# Tuning a nanobody against a charged helical site on PaREP6

How do you cover a surface that is both charged and greasy? This site on PaREP6, from the TACK group, mixes glutamates and arginines with nonpolar side chains along a helix, beside a tail rich in aromatic residues. A binder has to bury the nonpolar parts without depriving the charges of water or a partner.

Target sequence: MERTVEELREYEEEAREIRKRRANWDFINSQSPRIRAALIYYIEKGDLRIAQKLSGLPLEDFREMLRRAGIPTTYF

Starting nanobody: QLQLVESGGGLVQAGGSMRLSCAASGTLTDYRLGWHRQAPGKQRELVAKILLDKTSYDDSVKGRFTISRDNTKNTVYLQMNSLKVEDTAVYYCAARNVLRPGEDYWGQGTQVTVSS

Modelled complex:
């Protein structure tokens, strides 16, 4: 079936709920303020490139931080 | 590949109750689970959905149907009470992979027939 703007919004809302539930908040809260803010941004928005830029980390290092934080990523 | 198998359908008198089950071949933790139904000549419609511990229902079934899940059995259920003839349909279990849009899995369906 074709995807609509409403279907994409639903997918993003559902993915956000999963990211919130799976996230290890003890790990996130123990990070530096910059890294913590970037991880929280990704949980809320799911935008990998913006979150990575906020973190100041190279992409591969930021992806590792997401894995350590238990935050799953969405694939399109 | 996730496989879904529905069971529990059949013939029931109006006003009666019926419980559908949907057994999955794998874990359901990151899936949005749902029950859809399709009556003859009509489009398939979402009846109930559950993601984590949040549920939602179509207005036509609120207060009568309850979706639930048992993660230890990889099973999702639909409890249907106060059944009406208009609930007659093929009921489908569905699992949406929330992390991979477009990756949906469907069962083959189970017939529910409500007689007056």
């Amino acid at each position: 079936m074709e995807r609509t703007v409403e279907e994409l919004r639903e997918y993003e809302e559902e993915a956000r709920e999963i990211r919130k539930r799976r996230a290890n908040w003890d790990f996130i809260n123990s990070q530096s303020p910059r890294i913590r803010a970037a991880l929280i941004y990704y949980i809320e928005k799911g935008d990998l490139r913006i979150a990575q830029k906020l973190s100041g980390l190279p992409l591969e290092d930021f992806r590792e931080m997401l894995r350590r934080a238990g935050i799953p990523t969405t694939y399109f | 590949q996730l496989q879904l198998v529905e069971s529990g359908g059949g013939l029931v008198q109006a006003g009666g109750s019926m419980r559908l089950s949907c057994a999955a071949s794998g874990t359901l933790t990151d899936y949005r689970l749902g029950w859809h139904r399709q009556a003859p000549g009509k489009q398939r419609e979402l009846v109930a959905k559950i993601l984590l511990d949040k549920t939602s229902y179509d207005d036509s079934v609120k207060g009568r149907f309850t979706i639930s899940r048992d993660n230890t059995k990889n099973t999702v259920y639909l409890q249907m009470n106060s059944l009406k003839v208009e609930d007659t349909a093929v009921y489908y279990c569905a699992a949406r992979n929330v992390l991979r849009p477009g990756e949906d899995y469907w069962g083959q369906g189970t017939q529910v027939t409500v007689s007056s």

All structures and binding effects here are computed predictions, and none is measured. Numbering runs sequentially along each chain, without an antibody scheme.

In the starting model, binder R32, K49, K54 and R96 pair with target glutamates, while binder D30 and D53 pair with target arginines. Binder L51, L52 and V98 gather around target I18, and CDR3 reaches the tail. Each mutant is compared with the template, meaning the best design so far.

## 1. R100L

The calculation disfavors R100L, in CDR3. The original arginine lies against target Y75, where its flat, charged tip could suit the aromatic ring. The mutant cannot be placed reliably on the target, so that explanation remains a guess. The starting design stays as the template.

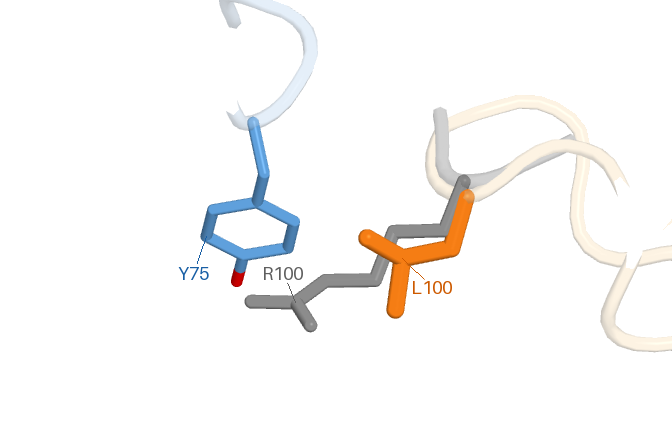
R100L beside target Y75, with the old side chain in gray, the new one in orange and target residues in blue. Throughout, dashed lines are the polar contacts of just the one model drawn; the discussion ignores those that don't recur across predictions.

## 2. T29D and P101I

Together, T29D in CDR1 and P101I in CDR3 are favored. T29 only grazes target I18, whereas D29 makes a hydrogen bond to target R22 involving the backbone. I101 keeps the proline's contacts with target Y11, T74 and F76 and adds a main-chain hydrogen bond with target Y75. That makes chemical sense, since proline has no backbone NH to donate.

Elsewhere, binder L99 picks up target I18, and binder R32 loses its salt bridge to target E14. Neither swap can take sole credit, and both enter the template.

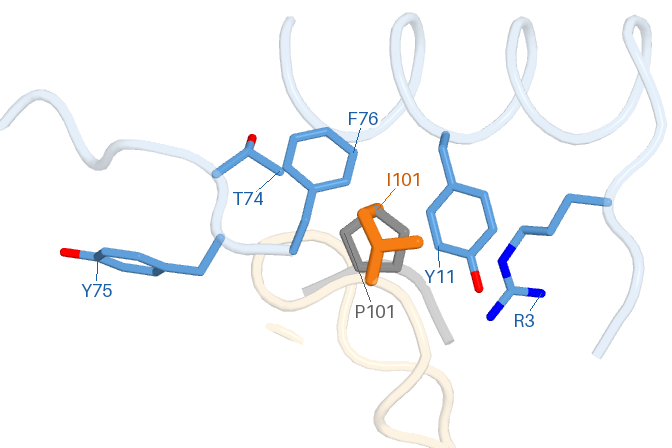
P101I with target R3, Y11, T74, Y75 and F76.

## 3. R32N and L99F

The mutant carrying R32N and L99F is favored by the calculation. In CDR1, N32 gives up the arginine's salt bridge to target E10 but hydrogen-bonds to target E14 while still resting against it.

In CDR3, L99 touches target I18 and P72. F99 keeps both, along with the main-chain bond to target Y75, and extends to target A15, R19, T73 and T74. The larger ring probably fills the space between helix and tail better, although this mutant cannot separate the two effects. Both swaps are carried forward.

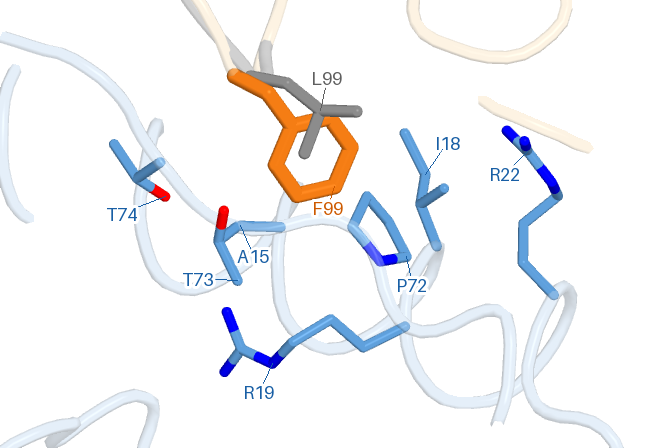
L99F among target A15, I18, R19, R22, P72, T73 and T74.

## 4. D53E

D53E, in CDR2, comes out about level with the template. Here D53 only brushes target R21, and the longer glutamate forms a salt bridge with it. The costs of shedding water and ordering a flexible side chain may cancel that gain. The template keeps D53.

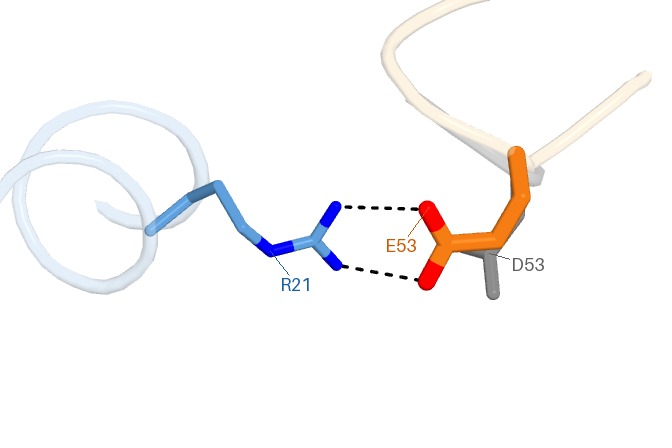
D53E next to target R21.

## 5. L51F

The calculation is essentially indifferent to L51F. This CDR2 leucine sits against target E14 and I18, and phenylalanine adds target E17. Meanwhile, binder F99 loses touch with target R19 and T73, so a gain in one place may be paid for in another. The swap is not kept.

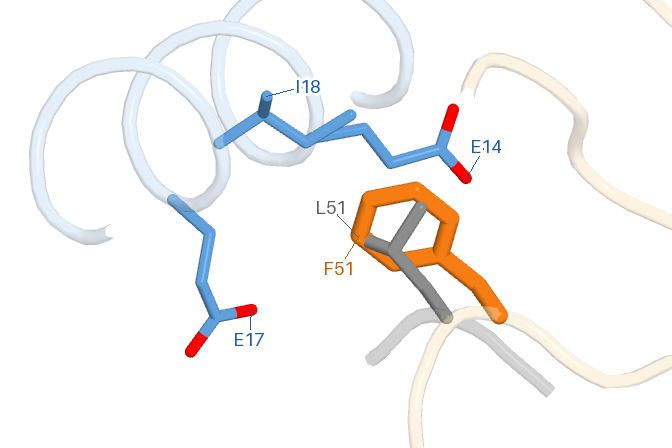
L51F with target E14, E17 and I18.

## 6. N32L and G102Q

Combining N32L with G102Q is strongly disfavored. L32 still touches target E14, but its side chain cannot hydrogen-bond to the carboxylate. In CDR3, G102 skims target R3 and Y11, whereas Q102 finds no lasting partner, and neighboring I101 loses target Y11. Either the missing polar bond or a disturbed loop could be responsible. Both swaps are dropped.

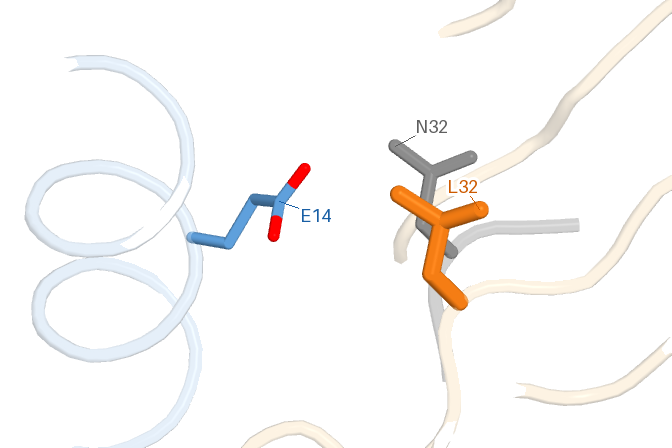
N32L against target E14.

## 7. V98L

V98L is disfavored by a wide margin. In CDR3, valine nestles against target E14, A15 and I18. Leucine trades A15 for target Y11, where it also makes a backbone hydrogen bond. Binder K49 gains a salt bridge to target E14, while binder N32 loses its packing there.

Despite the new interactions, the longer side chain seems to fit this part of the helix less well than compact, beta-branched valine. V98 stays.

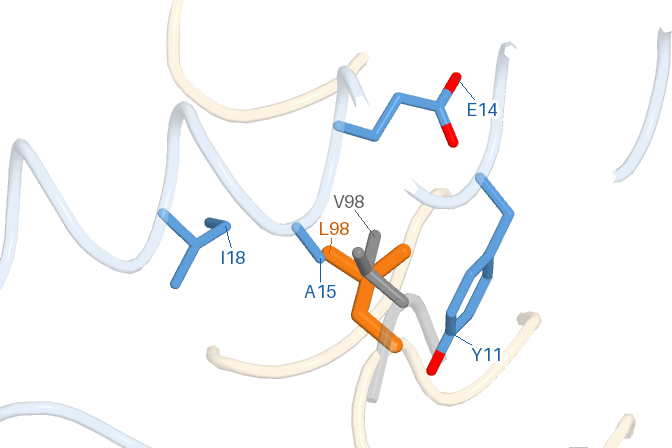
V98L with target Y11, E14, A15 and I18.

## 8. L51F and F99L

The calculation strongly disfavors L51F paired with F99L. F51 touches target E14 and I18, just as leucine does. L99 retains the main-chain bond to target Y75 but gives up target R19, T73 and T74. Binder L52, K54 and V98 also lose contacts, with target I18, E17 and A15 respectively.

Since L51F alone is neutral on this template, removing the ring at 99 is the likely cause, at least alongside F51. The template is unchanged.

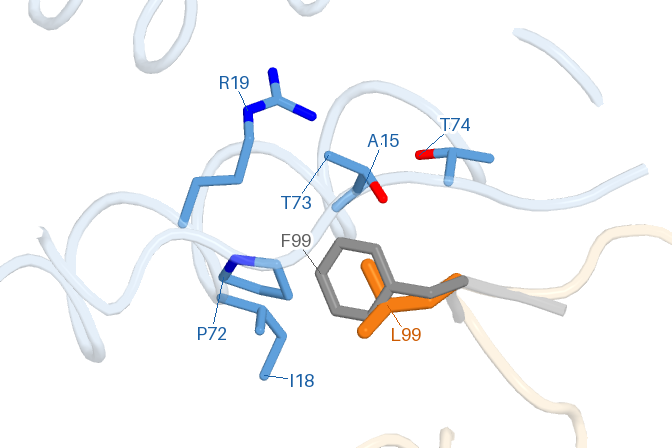
F99L among target A15, I18, R19, P72, T73 and T74.

## 9. G102W

G102W is heavily disfavored. Glycine makes only glancing contact with target R3 and Y11, and tryptophan settles against nothing on the target. Binder I101 also loses its main-chain bond to target Y75. Glycine may therefore matter for the loop shape it permits, since it can adopt backbone angles that other residues resist. It stays in the template.

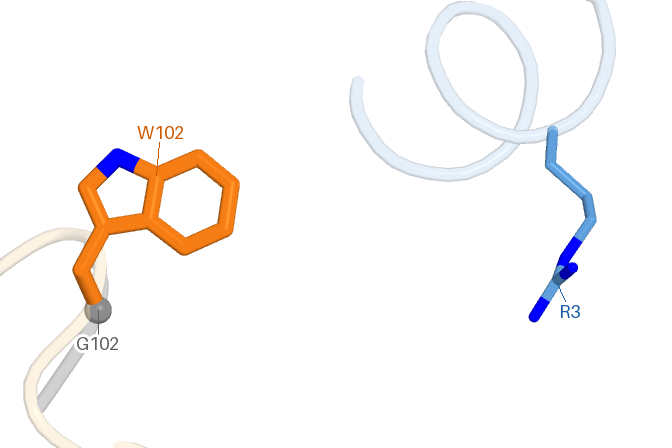
G102W near target R3.

## 10. D104E

D104E, in CDR3, is favored by the calculation. D104 hardly reaches target Y11, and E104 has no persistent target contact. Farther away, binder D29 gains a salt bridge to target R22, and binder F99 loses target R19. The effect may be indirect, as the local contacts do not explain it. E104 joins the template.

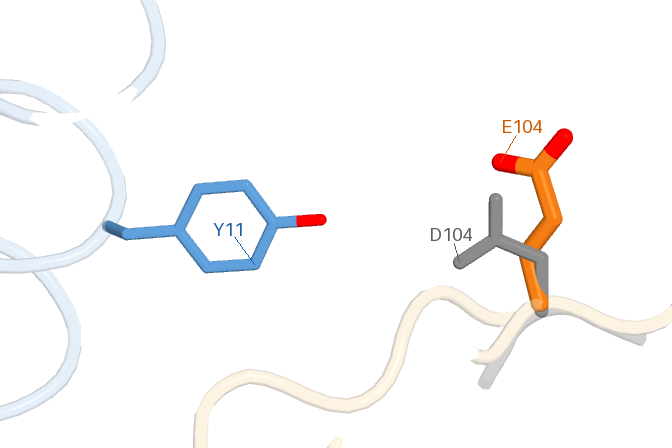
D104E near target Y11.

## 11. D53E

On the template containing E104, D53E is neither favored nor disfavored. Aspartate already forms a salt bridge with target R21 here, and glutamate does the same, while binder F99 regains target R19. Either acid appears adequate, and D53 remains.

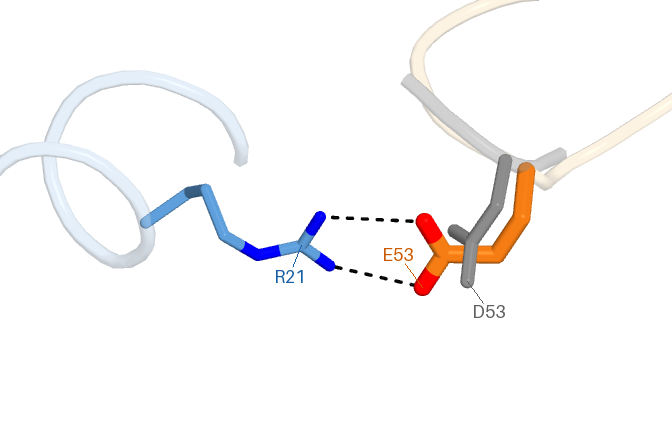
D53E beside target R21.

## 12. L51F and F99L

With E104 present, the pair L51F and F99L is disfavored. F51 adds target E17 to its contacts. L99 keeps target P72 and the backbone bond to target Y75, but loses target A15, I18, T73 and T74. The salt bridge from binder D29 to target R22 disappears, as does some packing by binder N32 and L52.

Once more, leucine seems too small to cover helix and tail as phenylalanine does. Neither swap is kept.

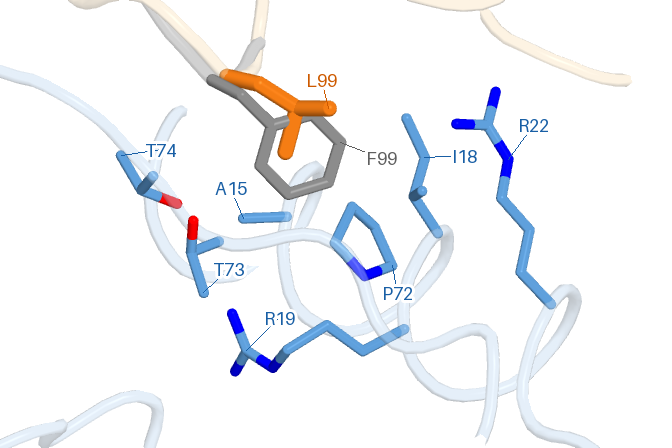
F99L with target A15, I18, R19, R22, P72, T73 and T74.

## 13. L51V

The calculation comes down strongly against L51V. Leucine covers target E14 and I18, but the valine mutant has no trustworthy placement from which to read contacts. Because phenylalanine is tolerated here, a reasonable inference is that this position needs more reach than valine offers. L51 is retained.

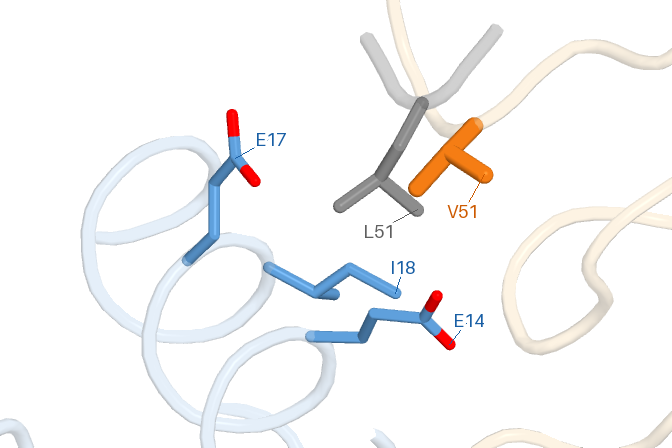
L51V with target E14, E17 and I18.

## 14. V98R and R100Y

V98R together with R100Y is strongly disfavored. In the template, V98 lies against target E14, A15 and I18, while R100 only skirts target Y75. The mutant's position on the target is uncertain. A long, charged arginine plausibly fits poorly where even leucine is disfavored, but R100Y may contribute too. Both are discarded.

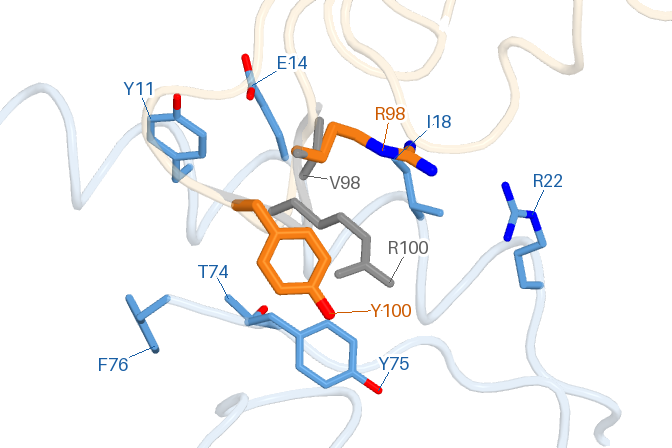
V98R and R100Y laid onto the template's pose, with target Y11, E14, I18, R22, T74, Y75 and F76.

## 15. D30T and K54F

D30T plus K54F leaves the prediction about where it was. The salt bridges from binder D30 to target R22 and from binder K54 to target E17 both become packing contacts with the same partners. Binder F99 also regains target R19.

Arginine and glutamate have hydrocarbon stems, so nonpolar contact may compensate for the lost charge pairs. The template keeps D30 and K54.

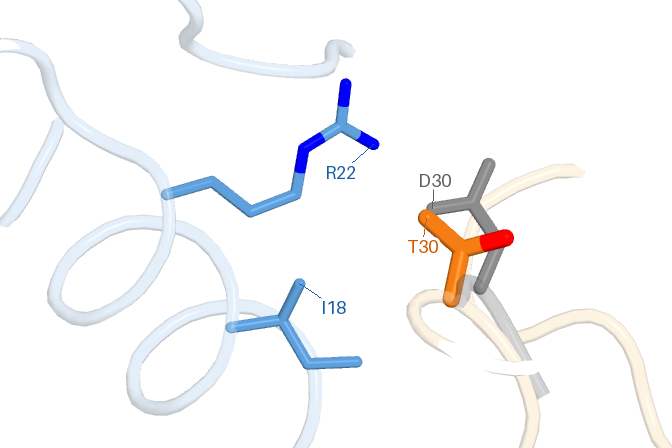
D30T beside target I18 and R22.

## 16. D53L and G102A

The mutant with D53L and G102A is heavily disfavored. L53 rests against target E17 in place of the salt bridge to target R21. A102 has no stable contact where glycine grazes target R3 and Y11.

The changes spread across the interface. Binder L52 and K54 gain polar contacts with target E14 and E13 respectively, but binder D29 loses its salt bridge, binder N32 and L52 lose some packing, and binder R96 approaches the like-charged target R3. The result fits a need for glycine at 102, though D53L cannot be cleared. Neither swap is adopted.

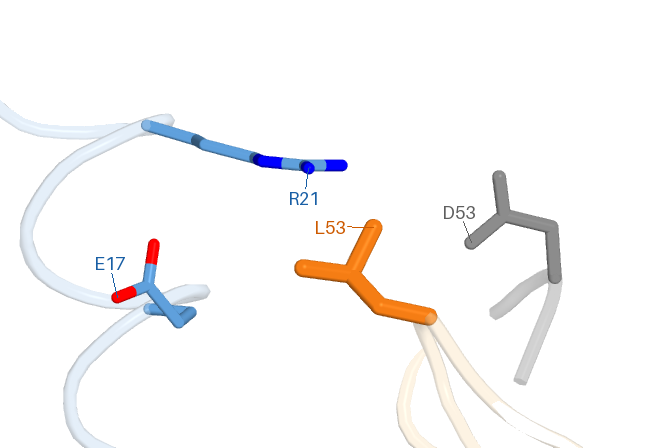
D53L with target E17 and R21, the old binder laid onto the new pose.

## The resulting design

The best design overall is mutant 10, which carries T29D, R32N, L99F, P101I and D104E. The calculation strongly favors it over the start, and its interface is predicted with confidence.

Final sequence: QLQLVESGGGLVQAGGSMRLSCAASGTLDDYNLGWHRQAPGKQRELVAKILLDKTSYDDSVKGRFTISRDNTKNTVYLQMNSLKVEDTAVYYCAARNVFRIGEEYWGQGTQVTVSS

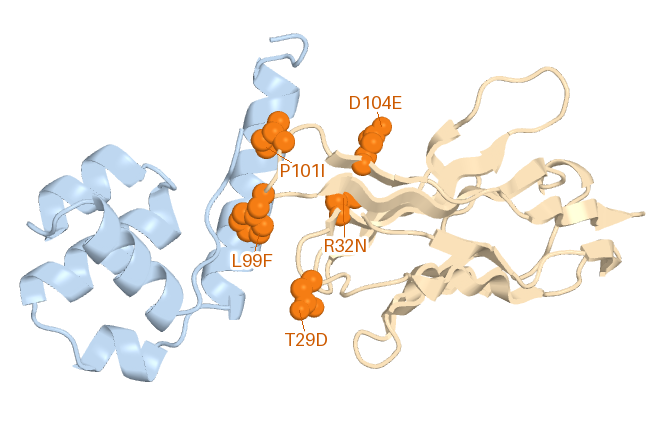
The whole final complex, with the target in pale blue, the binder in pale orange and side chains that differ from the start as orange spheres.

## What this target wants from a binder

The predictions favor a nonpolar core around target I18, built from compact V98, L52 and a side chain with at least leucine's reach at binder position 51. They also favor a CDR3 that links the helix to the tail. An aromatic F99 spans the two, I101 lies against target Y11, T74 and F76, and both pair their backbones with target Y75.

Around that core, the favored design meets target E10 and E14 with a small hydrogen-bonding N32 and positive K49 and R96. Acids at binder positions 29, 30 and 53 face target R22 and R21. These outer charges look more negotiable: either acid serves at 53, and the salt bridges at 30 and 54 can be exchanged together for packing. Glutamate is preferred to aspartate at 104, for no clear structural reason.

The predictions argue against enlarging V98, shrinking L51 or F99, and putting leucine in place of R100. They also favor keeping G102: it contributes almost no contact, yet every mutant that replaces it is strongly disfavored.